Nanobody substitutions at the surface of cellular retinoic acid-binding protein 1

The target is cellular retinoic acid-binding protein 1 from Acanthomorphata: MTYNGTWKIDRNDNYEKFMEKMGINMVKRKLASHDNLKIIIEQTGDKFHVKESSNFRSIEIDFTLGVTFDYSLADGTELTGAWTMEGDVLKGVFNRKDNGKTLTTTRTIQGDELIQSYNYEGVDAKRIFKRG

The starting binder is a 124-residue nanobody: EVQLLESGGGLVQPGGSLRLSCAASGFTFSSSSMSWVRQAPGKGPEWVSGISGDGGIRYYARSVEGRFTISRDNSKNTLYLQMNSLRAEDTAVYYCAKGEYTYTIGKPSDKLHRGQGTLVTVSS

Structure prediction before any mutation:
């Protein structure tokens, strides 16, 4: 099991409905659904350095498993939370600063795919990446 | 009261580099996200880069990705923007701003807490 490497977005499942539930407007949802997202993950022990590059912006993220950090979504939604590792599953629990509601997410590896699952207010979605 | 003072602008040739600084006071700097915003002559404001309070997350507009680096020194209450590989289209007044500030639709609020700016001119 290794998350390290370059991952390129391949497909989404129910992602527009997830974003709609999050309150993201239709123009932004359409743009995000067609975004050419690339993620580079560098894990050393419990520390991660992640670079996310999209059509909109690039982000360099340093986080440690179990340590709370803040994150701003592209639409300006502010989150706070942490990643933890349960077995081979990378789990994220984040709360929105504007309303306190919880976004949960997981990352798993199945073959050459990284599967990022989301739940928010009962809406499930996935973003599936391939090694690149 | 929040005070932000930008410096480090000047005239530079294409391909050159500049480092902008922003001295901050009147608030708890280390707990506040910060941004750089620029405004070219005759154009509206454009978000350039943002950084979290502890510096662990750094955000870049696509137009500057790979060329600009945002950083902060919380012990000196100072925000920085290292600008490399400068291009004529980078010519603008650059403003330091308190808070996360991204443009996806529309222009920034005139109520954004920012300094007076520092002029960067990229010209041969």
């Amino acid at each position: 099991m290794t998350y390290n490497g370059t991952w390129k977005i391949d497909r989404n499942d129910n992602y527009e409905k997830f974003m709609e539930k999050m309150g993201i407007n239709m123009v932004k949802r359409k743009l995000a659904s067609h975004d050419n997202l690339k993620i580079i993950i560098e894990q050393t022990g419990d520390k991660f350095h992640v670079k996310e590059s999209s059509n909109f912006r690039s982000i360099e993220i340093d986080f440690t498993l179990g340590v709370t950090f803040d994150y701003s979504l592209a639409d300006g939604t502010e989150l706070t939370g942490a990643w933890t590792m349960e077995g081979d599953v990378l789990k994220g629990v984040f709360n929105r600063k504007d309303n306190g509601k919880t976004l949960t997410t997981t990352r798993t590896i199945q073959g050459d795919e990284l599967i990022q699952s989301y739940n928010y207010e009962g809406v499930d979605a996935k973003r599936i990446f391939k090694r690149g | 009261e929040v005070q932000l003072l930008e410096s480090g602008g000047g005239l530079v040739q294409p391909g050159g580099s500049l480092r902008l600084s922003c001295a901050a006071s009147g608030f708890t700097f280390s707990s506040s996200s910060m941004s750089w915003v620029r405004q070219a002559p005759g154009k509206g404001p454009e978000w350039v880069s943002g950084i979290s309070g502890d510096g662990g997350i750094r955000y870049y507009a696509r137009s500057v990705e790979g060329r600009f680096t945002i950083s902060r020194d919380n012990s000196k209450n100072t925000l920085y923007l290292q600008m490399n590989s400068l291009r004529a289209e980078d010519t603008a007044v650059y403003y330091c701003a308190k808070g996360e500030y991204t443009y996806t639709i529309g222009k920034p609020s005139d109520k954004l807490h920012r300094g007076q700016g520092t002029l960067v001119t990229v010209s041969s």

The site centres on the target strand running through Ser58, Glu60 and Asp62, which pairs backbone to backbone with binder Tyr60, Arg58 and Gly56, in and beside CDR2. Nearby lie the target stretch from Phe69 to Glu78 and a helix carrying Lys28. Numbering is sequential along each chain, with no antibody scheme.

All structures and binding changes here are computed, and none is measured at the bench. Each candidate alters the baseline, the best binder so far, and its substitutions carry forward only if it ranks higher.

Problem: What is the expected effect of Ile57 to Thr on binding?

Solution: It is expected to enhance binding greatly, and becomes the baseline. In CDR2, isoleucine rests against target Ile61, Phe69 and Tyr71, whereas threonine hydrogen-bonds to the backbone of target Asp70. Despite the hydrophobic neighbours, satisfying that backbone seems worth more than nonpolar contact.

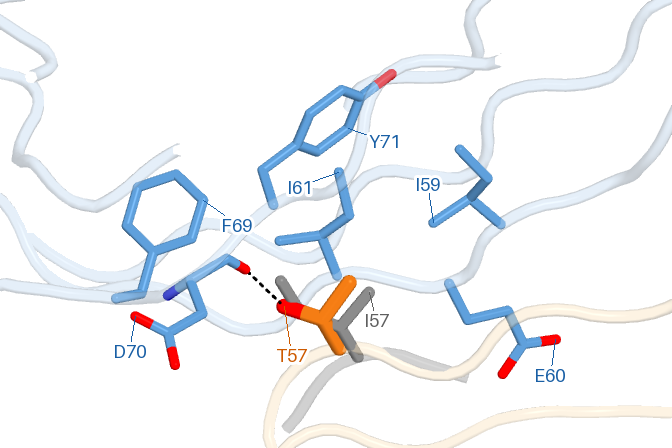
Ile57 to Thr, with the old side chain gray, the new one orange, and target residues including Ile61, Phe69, Asp70 and Tyr71 blue. Dashes in these pictures mark polar contacts in a single prediction; some don't hold up in repeat predictions, and the text doesn't count them.

Problem: How does Thr102 to Asp alter recognition of the target?

Solution: Predicted recognition is essentially unchanged, so the baseline stays. This CDR3 residue leaves target Ser72 for a salt bridge with Lys28 and contact with Asp75. The neighbouring negative charge may offset the bridge.

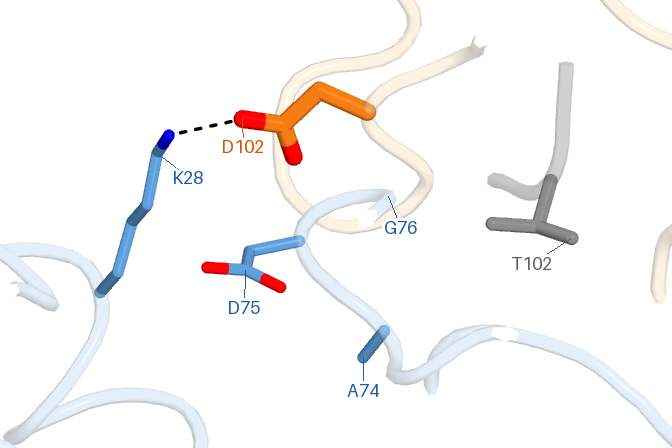
Thr102 to Asp near target Lys28 and Asp75, with the old binder overlaid on the new pose.

Problem: How would you characterise the effect of Thr104 to Leu?

Solution: Strongly unfavourable: predicted binding suffers badly. Thr104, in CDR3, has no stable target contact, and with leucine the binder cannot be placed reliably. The contacts offer no explanation.

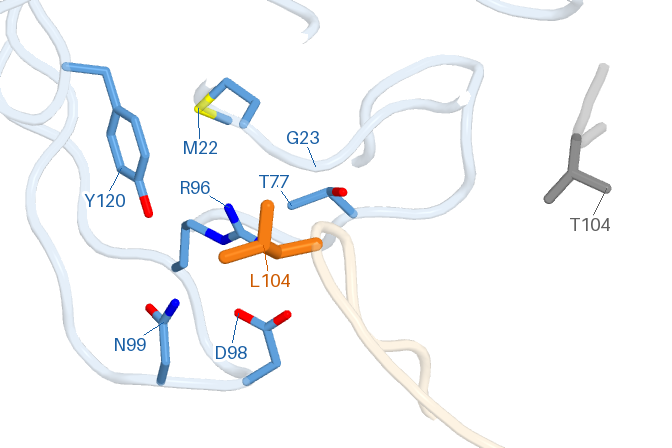
Thr104 to Leu overlaid on the earlier design's pose, with target Met22, Thr77 and Arg96.

Problem: What should we expect from Tyr59 to Phe together with Glu100 to Arg?

Solution: The pair is expected to diminish binding. In CDR2, phenylalanine still meets target Ile59 and Ser72 but loses Arg57 and the hydrogen bond to the Ser72 backbone. In CDR3, arginine removes a negative charge near target Glu78 and bonds to the Gly76 backbone. The missing hydroxyl is a plausible cost, though neither substitution is isolated.

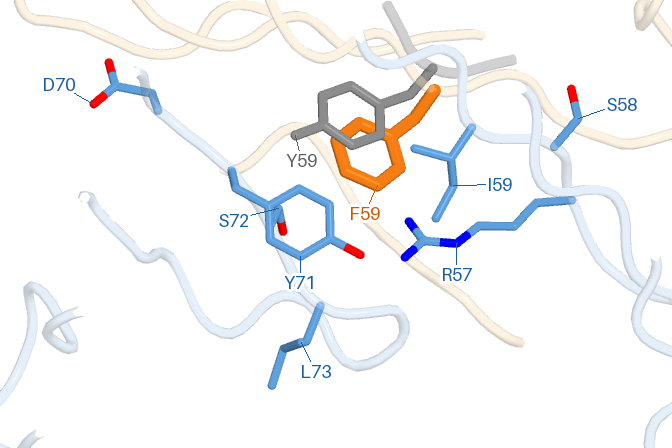
Tyr59 to Phe beside target Arg57, Ile59 and Ser72.

Problem: How do Thr57 to Val and Tyr103 to Asp together alter recognition?

Solution: Predicted recognition worsens sharply, and the binder shifts position. Valine resembles threonine in shape but has no hydroxyl for the target Asp70 backbone. CDR3 residue 103 exchanges aromatic contact with target Phe56 for a glancing approach to Ala74 and Asp75. Either loss could be responsible.

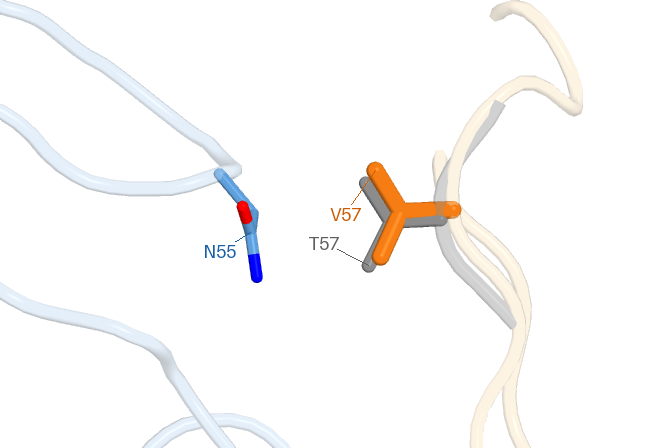
Thr57 to Val with target Asn55, the old binder superimposed on the new pose.

Problem: How would you judge Ile105 to Gly?

Solution: Unfavourable: modelled binding suffers. This CDR3 isoleucine lies against target Lys28, while glycine makes no lasting contact. Removing the side chain probably costs packing and may loosen the loop.

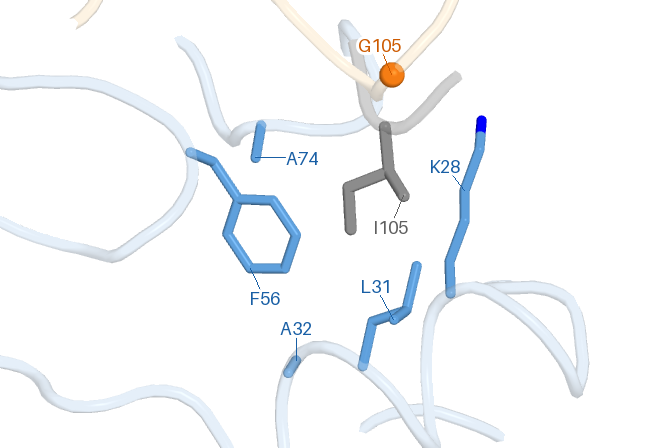
Ile105 to Gly near target Lys28, Leu31 and Phe56.

Problem: What is the expected effect of Tyr59 to Ser with Ile105 to Asp?

Solution: They are expected to diminish binding greatly. Serine keeps target Ile59 but loses Arg57 and Ser72, and aspartate fails to hold target Lys28 despite its opposite charge. Both positions may need bulk, but their shares of the loss cannot be separated.

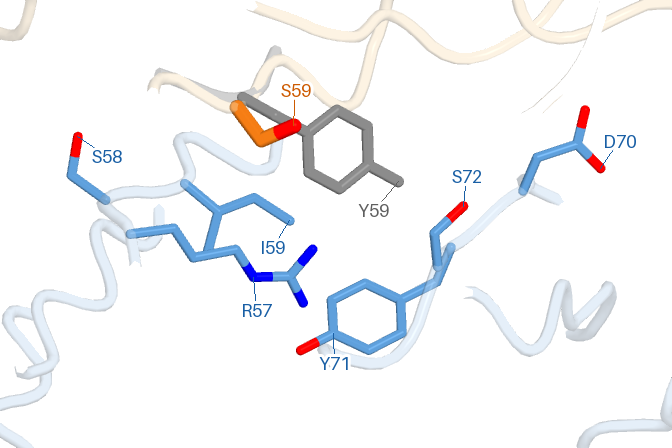
Tyr59 to Ser with target Arg57, Ile59 and Ser72.

Problem: How does Gly56 to Ile change recognition?

Solution: Computed recognition is about the same, and glycine stays. The backbone bond to target Asp62 persists, and isoleucine adds contact with Asp62, Phe63 and Phe69. Losses elsewhere, including the salt bridge from binder Glu65 to target Lys51, may cancel the gain.

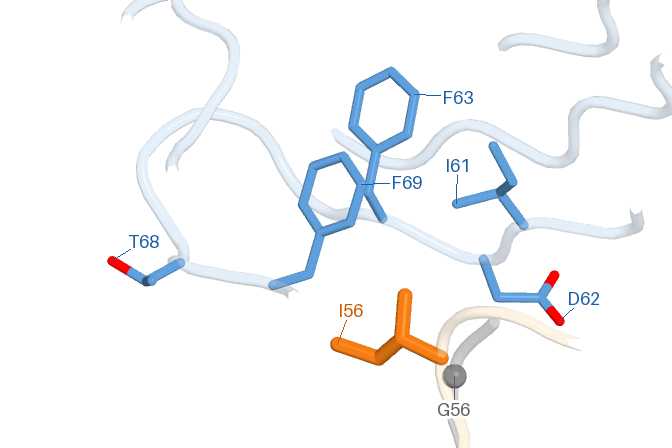
Gly56 to Ile beside target Asp62, Phe63 and Phe69.

Problem: How would you characterise Glu100 to Ser?

Solution: Neutral: predicted binding is practically unaltered. Serine removes the like charge near target Glu78 and only grazes that residue. Relieving this repulsion is apparently not enough by itself.

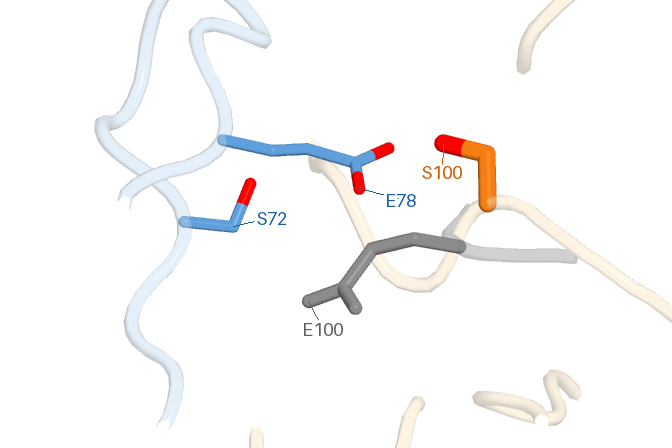
Glu100 to Ser near target Ser72 and Glu78.

Problem: What should Gly56 to Arg with Glu100 to Thr do to binding?

Solution: The pair is expected to enhance binding, and both join the baseline. Arginine keeps the backbone bond to target Asp62 and leans on Phe69. Threonine touches target Ser72 and turns the repulsion with Glu78 into a hydrogen bond. Both changes look useful, but neither can be credited alone.

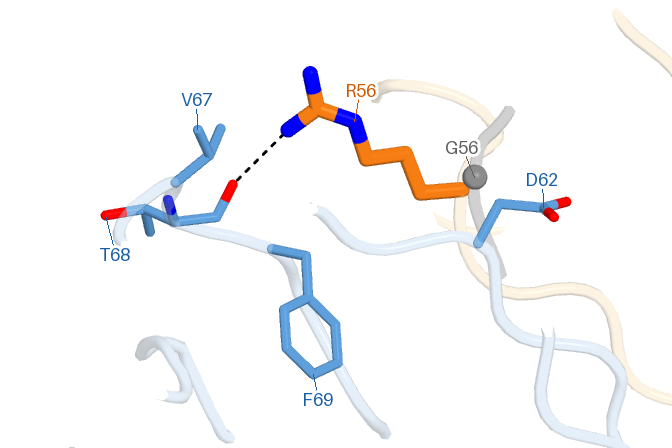
Gly56 to Arg with target Asp62 and Phe69.

Problem: How does Thr104 to Leu alter recognition on this baseline?

Solution: Predicted recognition is about unchanged, so threonine stays. It brushes target Phe56, while leucine skims Lys28, Ala74 and Asp75. The earlier large penalty therefore seems to depend on the surrounding sequence.

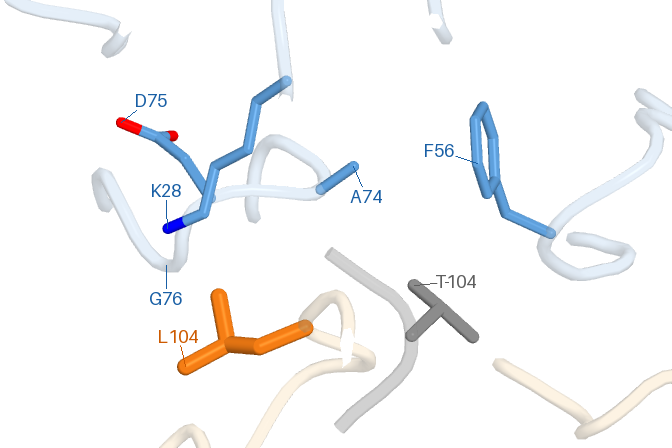
Thr104 to Leu among target Lys28, Phe56, Ala74 and Asp75.

Problem: How would you judge Arg58 to Val?

Solution: Strongly unfavourable: computed binding falls far. Valine preserves the backbone bond to target Glu60 but loses the salt bridges to Glu60 and Asp62. This acidic strand appears to need a positive partner as well as backbone pairing.

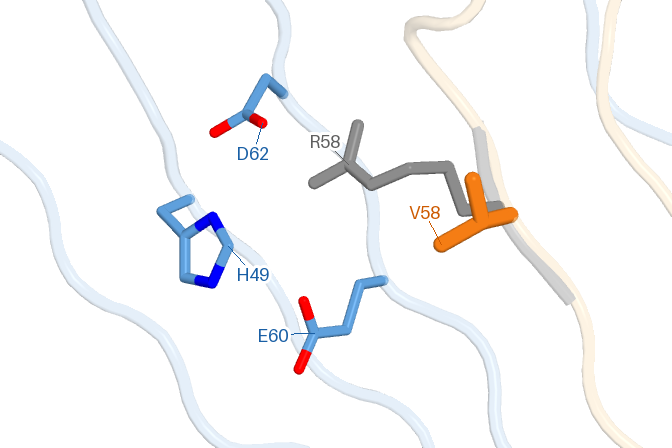
Arg58 to Val beside target His49, Glu60 and Asp62.

Problem: What is the expected effect of Ser52 to Arg?

Solution: It is expected to diminish binding. This CDR2 serine scarcely reaches target Asp70, whereas arginine forms salt bridges with Asp70 and Glu78 and hydrogen bonds with Tyr71, Ser72 and Leu79. However, it approaches positive target Lys97, and binder Asp54 ends up near target Asp70. Repulsion and crowding may outweigh the added bonds.

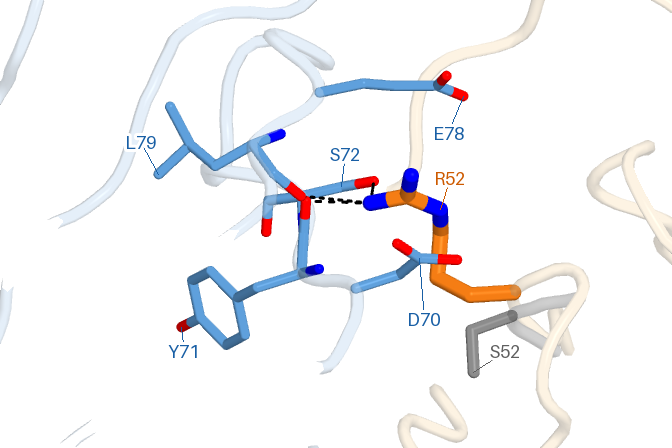
Ser52 to Arg with target Asp70, Ser72 and Glu78.

Problem: How does Thr57 to Asp affect recognition?

Solution: Modelled recognition worsens greatly. The bond to the target Asp70 backbone disappears, and aspartate sits against Ile61, Phe69 and Tyr71. A carboxylate cannot donate a hydrogen bond as threonine does, and is probably costly to shelter among nonpolar groups.

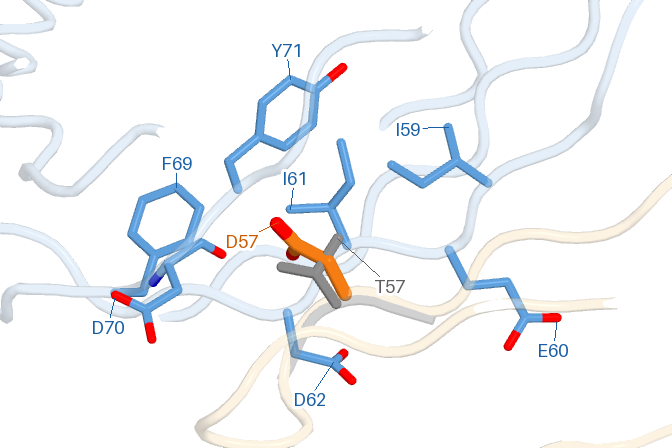
Thr57 to Asp among target Ile61, Phe69, Asp70 and Tyr71.

Problem: How would you characterise Thr102 to Asp on the present baseline?

Solution: Favourable: predicted binding improves, and this candidate becomes the baseline. Threonine's bond to the target Ala74 backbone gives way to a salt bridge with Lys28 and contact with Asp75. Binder Tyr101 and Tyr103 gain backbone bonds to target Gly76 and Ala74, although binder Thr100 loses its hydrogen bond to target Glu78. The same bridge brings no gain on the earlier baseline, so the benefit may lie in how the whole loop settles.

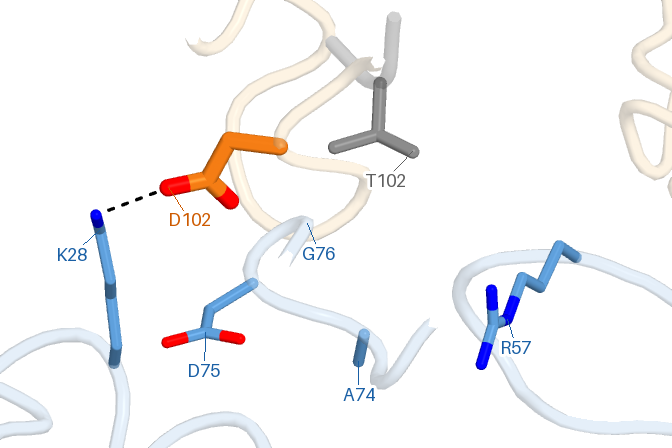
Thr102 to Asp near target Lys28, Ala74, Asp75 and Gly76.

Problem: What should we expect from Ser52 to Gly with Thr100 to Arg?

Solution: They are expected to have no appreciable effect, so the baseline holds. Glycine gives up only a faint contact with target Asp70, and arginine, like threonine, rests against target Glu78. Neither replaced side chain appears essential here.

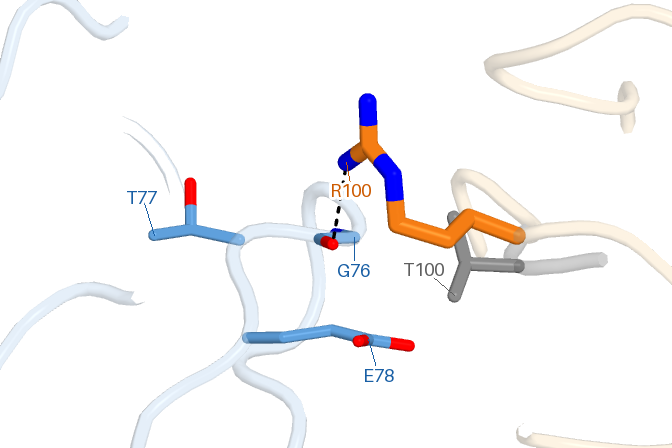
Thr100 to Arg beside target Gly76, Thr77 and Glu78.

The best design overall carries Gly56 to Arg, Ile57 to Thr, Glu100 to Thr and Thr102 to Asp. It ranks far above the start in predicted binding, and its interface is modelled with confidence.

Its sequence is: EVQLLESGGGLVQPGGSLRLSCAASGFTFSSSSMSWVRQAPGKGPEWVSGISGDGRTRYYARSVEGRFTISRDNSKNTLYLQMNSLRAEDTAVYYCAKGTYDYTIGKPSDKLHRGQGTLVTVSS

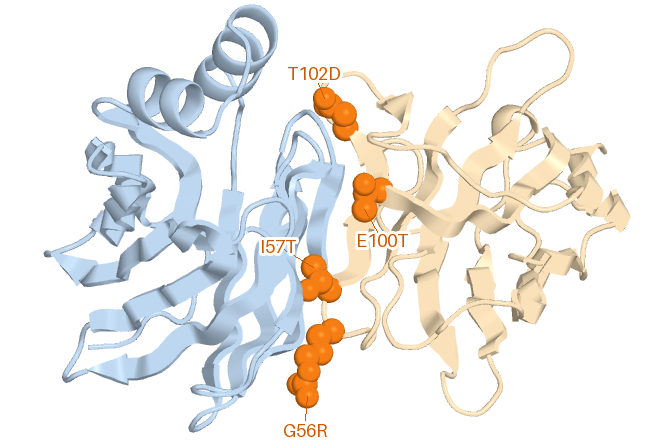
The final complex, with the target pale blue, the binder pale orange and side chains that differ from the start as orange spheres.

What does this target want from a binder? The predictions favour backbone pairing of binder residues 56, 58 and 60 with the target strand, reinforced by Arg58 bridging target Glu60 and Asp62. Binder position 57 does best with threonine, a small, uncharged hydrogen-bond donor for the target Asp70 backbone. Tyrosine seems preferred at binder positions 59 and 103, though that evidence comes from paired substitutions. In CDR3, the predictions favour isoleucine over glycine at 105 and, once Arg56 and Thr100 are present, Asp102 facing target Lys28. Binder positions 56 and 100 accept varied side chains.

The changes to avoid, on these predictions, are a purely hydrophobic or acidic residue at binder position 57, loss of the positive charge at 58, and a bulky arginine at 52. Leucine at 104 is at best neutral, and it shows why a substitution must be judged in the sequence that will carry it.